The target is a bacterial FAS1 domain-containing protein.

Target sequence: MAAVKAADLVATLQSAGPFTVFAPTNAAFGKLPAGTVETLVKPENKSMLAKILTYHVVAGNFNAGAVVKAIKDGGGKATLKTVSGGSIVASLENGKVVLTDENGRVATVVAADLNASNGVIHVVDAVVLPK

Starting nanobody: EVQLVESGGGLVQPGGSLTLSCAASGSTSRILFMAWYRQAPGKKRELVAGIYIGGMIIYMDSVKGRFTISRDNAKNSVYLQMNSLRAEDTAVYYCAAEVRLSLHEYYMYWGQGTLVTVSS

All structures and outcomes described here are computational predictions, untested by experiment.

## Mutant 1

With the nanobody numbered sequentially, p.Tyr52Glu in CDR2 and p.Leu103Trp in CDR3 leave predicted binding essentially unchanged. Glu52 still lies against target Leu129 and adds a salt bridge to target Arg105, while Trp103 extends from target Val106 to Val98. Framework Leu47 loses target Thr36, perhaps offsetting these gains. The starting design remains the parent.

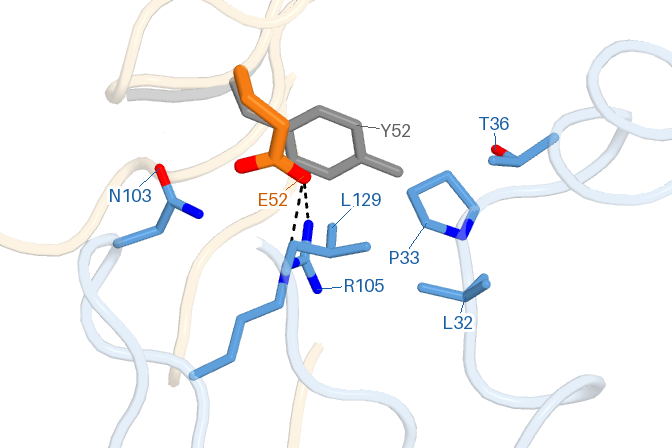
The p.Tyr52Glu site, with the old side chain gray, the new one orange, and target residues including Arg105 and Leu129 blue. Here and below, any dashes link polar atoms that lie close in one sampled model; the discussion ignores those that don't recur across predictions.

## Mutant 2

Combining p.Met56Val with p.Tyr106Phe greatly reduces predicted binding. In the parent, Met56 occupies a hydrophobic target patch of Met48, Ile52, Leu129 and Pro130, and Tyr106 hydrogen-bonds to the backbone of target Val106. Valine is shorter and phenylalanine lacks the hydroxyl, so either interaction could suffer, but the mutant cannot be placed reliably.

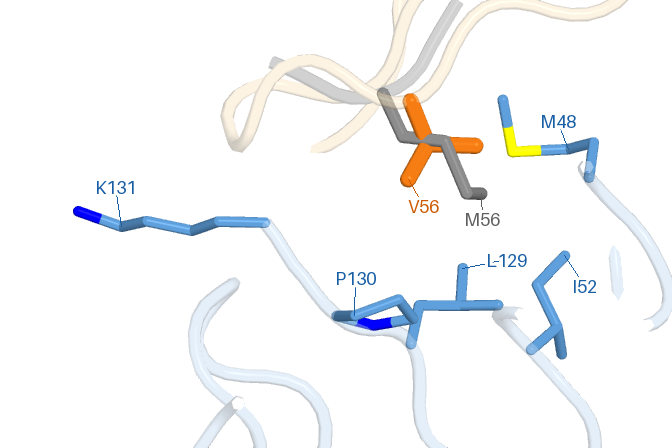
The p.Met56Val site beside target Met48, Ile52 and Leu129.

## Mutant 3

With p.Ile58Met and p.Tyr106Gln, predicted affinity increases. In CDR2, Met58 keeps isoleucine's contacts with target Thr36 and Met48 and also reaches the helical residues Thr39 and Leu40. Gln106 gives up the bond to target Val106 and finds no lasting partner, so the longer, flexible methionine is the likelier source of the gain. This mutant becomes the parent.

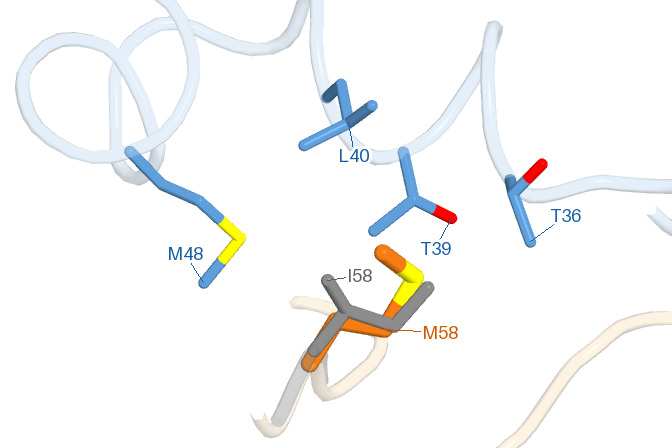
The p.Ile58Met site among target Thr36, Thr39, Leu40 and Met48.

## Mutant 4

The combination of p.Leu32Lys, p.Arg100Ser and p.Leu103Ile comes out behind in the prediction. CDR1 Leu32 rests on target Arg105, whereas lysine, possibly repelled by the like charge, only grazes target Asn103 and Gly104. Ser100 loses arginine's hydrogen bond to the target Gly104 backbone, although Ile103 retains target Val106.

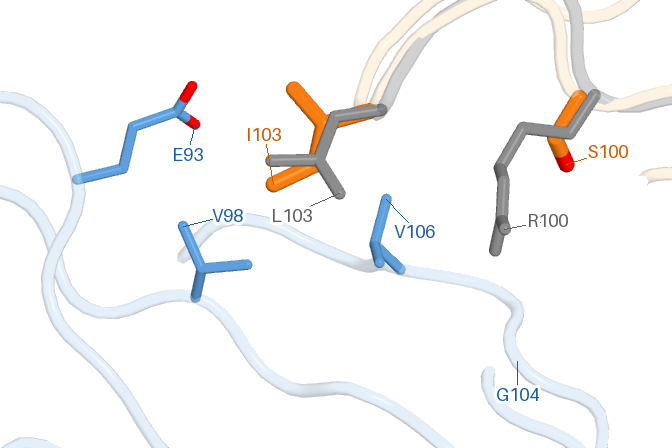
The p.Leu103Ile and p.Arg100Ser sites near target Gly104 and Val106.

## Mutant 5

Pairing p.Met56Tyr with p.His104Asn makes the modelled interaction much weaker. The parent's Met56 fills the hydrophobic patch, and its His104, in CDR3, hydrogen-bonds to target Glu93. Without a dependable model of the complex, the loss cannot be assigned to either mutation.

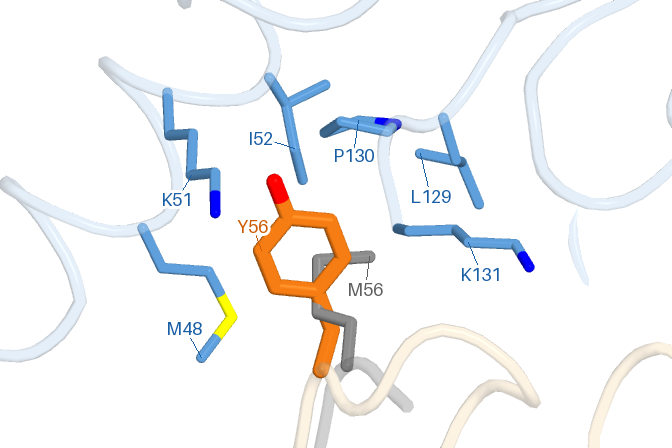
The p.Met56Tyr site with target Met48, Ile52 and Pro130.

## Mutant 6

After p.Glu98Met and p.Leu103Tyr, both in CDR3, predicted affinity is far lower. Met98 still touches target Pro33 but cannot form glutamate's salt bridge to target Arg105. Tyr103 spreads from target Val106 to Glu93 and Val98, while binder Phe33 and Leu47 lose target Thr36. The missing charge pair is a plausible cause, though it is not tested alone.

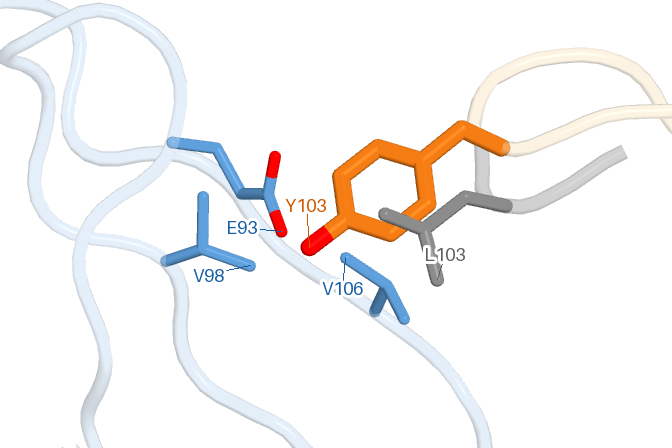
The p.Leu103Tyr site facing target Glu93, Val98 and Val106.

## Mutant 7

Introducing p.Tyr52His and p.Met56Glu sharply decreases predicted affinity. Both parent residues contact target Leu129, and Met56 also meets target Met48 and Ile52. The new binding geometry is uncertain, but burying a carboxylate against this nonpolar surface is probably costly.

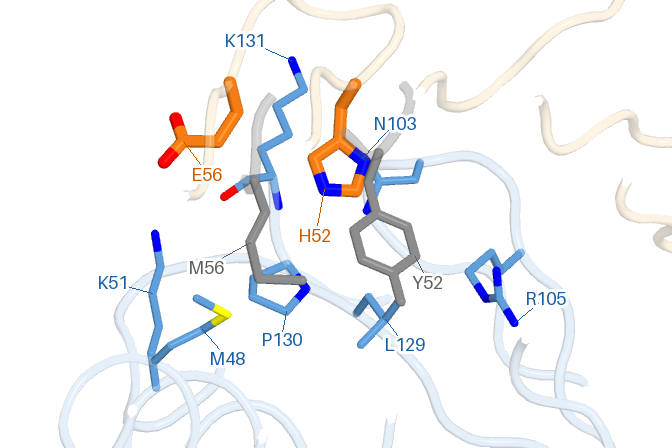
The p.Tyr52His and p.Met56Glu sites near target Met48, Arg105 and Leu129.

## Mutant 8

The CDR3 mutations p.His104Ser and p.Met108Trp come out far behind in the prediction, with no reliable placement on the target. Serine may be too short to replace histidine's bond to target Glu93, and tryptophan may be too bulky where methionine lies against target Pro33.

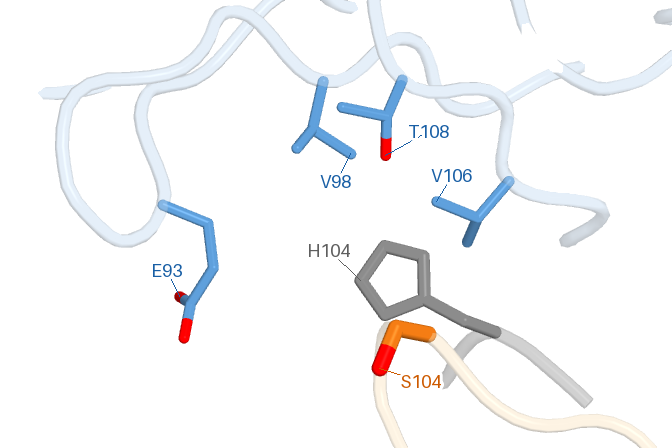
The p.His104Ser site with target Glu93 and Thr108.

## Mutant 9

With p.Met56Phe and p.Leu103Arg, predicted affinity stays about level. Phe56 keeps target Met48 and Ile52 but not Leu129, and Arg103 adds a salt bridge to target Glu93 while retaining Val106. Losses elsewhere may cancel that gain: binder Gly54 no longer bonds to target Asn103, and binder Met58 leaves target Met48. The parent is kept.

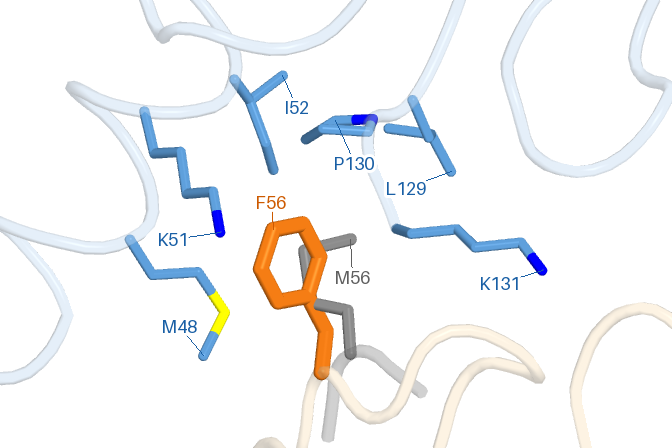
The p.Met56Phe site beside target Met48, Ile52 and Leu129.

## Mutant 10

Together, p.Leu32Phe, p.Tyr52Asp and p.Ile53Thr greatly weaken the modelled interaction. In the parent, these positions touch target Arg105, Leu129 and Asn103, respectively. Smaller, polar residues in CDR2 might sacrifice packing, but the model is too uncertain to show which contacts change.

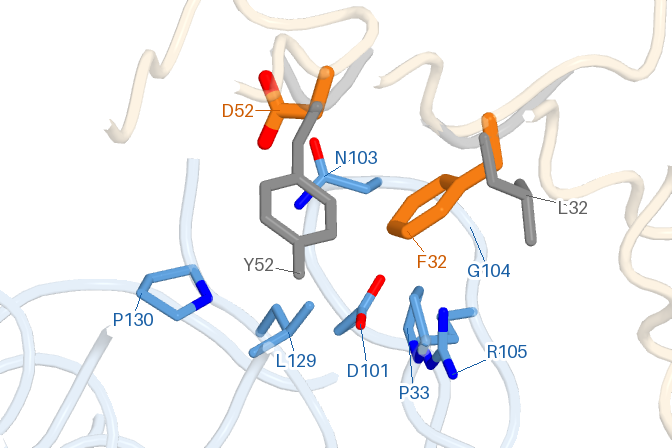
The p.Tyr52Asp and p.Leu32Phe sites near target Asn103, Arg105 and Leu129.

## Mutant 11

For p.Tyr52Pro with p.Met58Glu, predicted binding is severely reduced, and no trustworthy arrangement emerges. Proline removes the ring lying on target Leu129 and may distort CDR2. Glutamate puts a charge where methionine fits against target Thr36, Thr39, Leu40 and Met48.

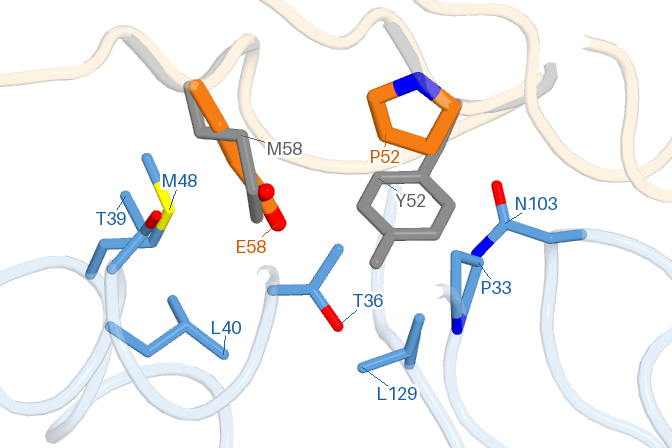
The p.Tyr52Pro and p.Met58Glu mutant laid onto the parent's pose, with target Thr36, Leu40 and Leu129.

## Mutant 12

Combining p.Ile53Arg, p.Met56Phe and the reversion p.Gln106Tyr improves predicted binding. Tyr106 restores the backbone bond to target Val106 and lies against target Lys31 and Arg105. Phe56 trades target Leu129 for Pro130, and Arg53 only brushes target Asn103, against which isoleucine packs. Since Phe56 also appears in the neutral mutant 9, the tyrosine is the likeliest contributor, though it is not isolated. All three mutations pass into the new parent.

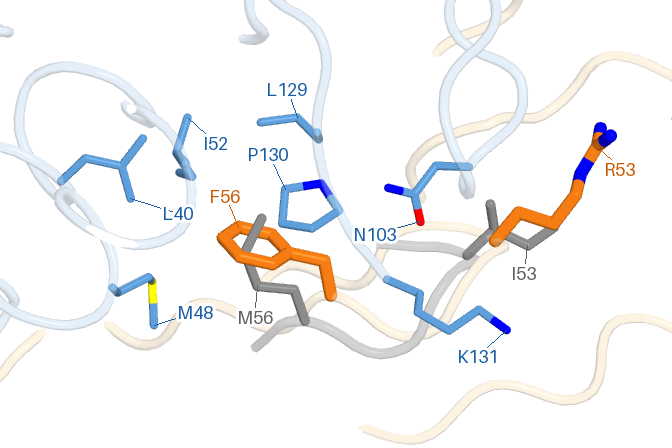
The p.Met56Phe and p.Ile53Arg sites with target Met48, Asn103 and Pro130.

## Mutant 13

With p.Tyr52Phe and p.Gly54Asn, the modelled interaction gets stronger. Phe52 keeps target Leu129 and exchanges Pro33 and Asn103 for Thr36 and Arg105. In place of glycine's backbone bond to target Asn103, Asn54 bonds to the backbone of target Pro130 and touches Lys131. The pair may seat CDR2 more closely against the target's C-terminal loop, and this mutant becomes the parent.

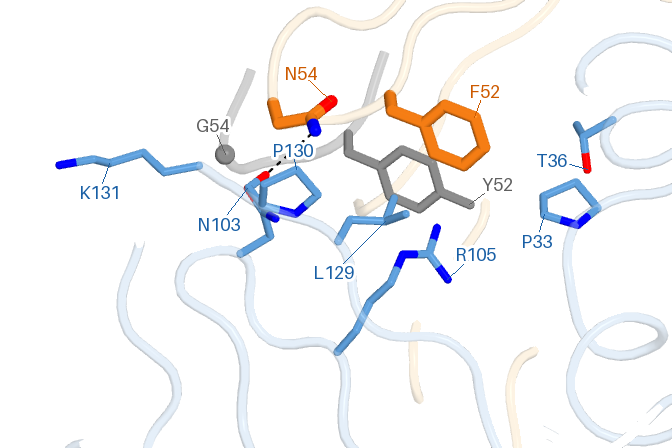
The p.Tyr52Phe and p.Gly54Asn sites beside target Leu129, Pro130 and Lys131.

## Mutant 14

The mutations p.Arg53Leu and p.Tyr106Phe lower predicted affinity steeply. Leu53 keeps little of arginine's contact with target Asn103. Phe106 rests on target Arg105 but loses the bond to the target Val106 backbone. As in mutant 2, this suggests that a ring here needs its hydroxyl, although a second mutation is present both times.

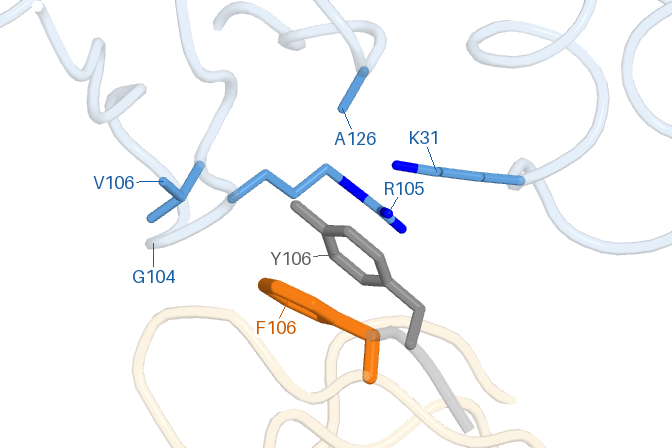
The p.Tyr106Phe site near target Arg105 and Val106.

## Mutant 15

After p.Phe56Tyr and p.Ile57Leu, predicted binding is about the same, and the parent stays. Tyr56 holds target Met48, Ile52 and Pro130 but not Lys51, while either residue at binder position 57 merely skims target Met48. Tyrosine's tolerance here hints that p.His104Asn drives the loss in mutant 5, though the parents differ.

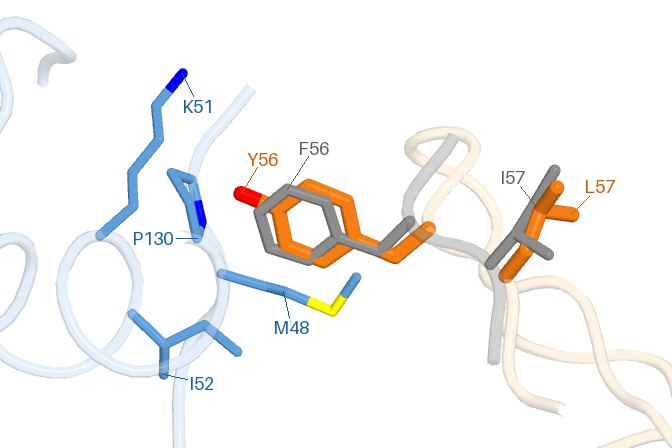
The p.Phe56Tyr and p.Ile57Leu sites with target Met48, Lys51, Ile52 and Pro130.

## Mutant 16

Carrying p.Phe33Ile and p.Tyr106Trp, this mutant comes out far behind in the prediction. The parent's Phe33, in CDR1, covers target Pro33 and Thr36, and its Tyr106 bonds to target Val106. Isoleucine lacks the flat ring and tryptophan the hydroxyl, but the complex is too poorly defined to confirm either explanation.

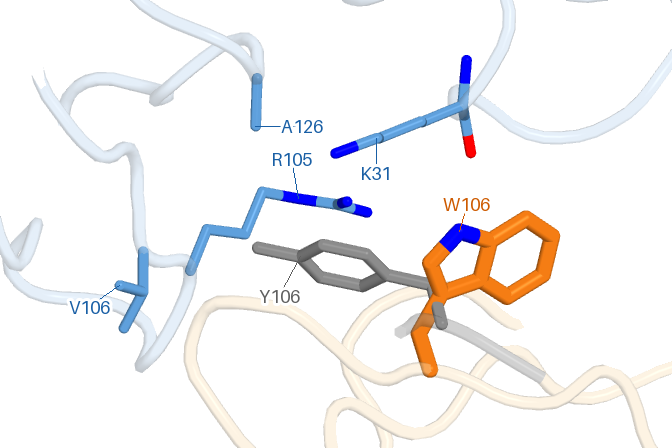
The p.Tyr106Trp site laid onto the parent's pose, near target Lys31, Arg105 and Val106.

## What the predictions favor

Mutant 13 ranks best overall, with far higher predicted affinity than the start. It carries p.Tyr52Phe, p.Ile53Arg, p.Gly54Asn, p.Met56Phe and p.Ile58Met.

Final nanobody: EVQLVESGGGLVQPGGSLTLSCAASGSTSRILFMAWYRQAPGKKRELVAGIFRNGFIMYMDSVKGRFTISRDNAKNSVYLQMNSLRAEDTAVYYCAAEVRLSLHEYYMYWGQGTLVTVSS

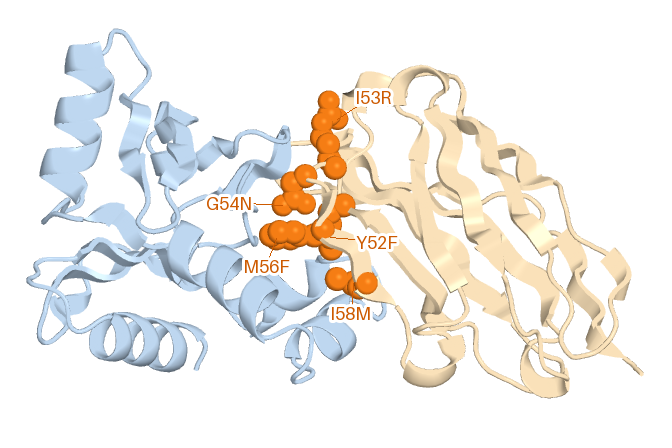
The final complex, with the target pale blue, the binder pale orange, and side chains differing from the start as orange spheres.

Because every mutant combines mutations, preferences at single positions are inferences. The predictions favor a CDR2 that presents large, uncharged side chains to the target's helices and C-terminal loop: methionine at 58, phenylalanine, tyrosine or methionine at 56, and phenylalanine at 52 paired with a hydrogen-bonding asparagine at 54. In CDR3, they favor polar partners for the target strand, with Glu98 bridging to target Arg105, and Arg100 and Tyr106 bonding to its backbone. Binder Phe33 and Met108, which cover target Pro33, appear worth keeping, as does His104, whereas positions 57 and 103 seem more permissive.

The changes to avoid in the binder, each part of a large predicted loss, include acidic residues at 56 or 58, valine at 56, proline, histidine or aspartate at 52, removal of the charge at 98, and phenylalanine or tryptophan at 106.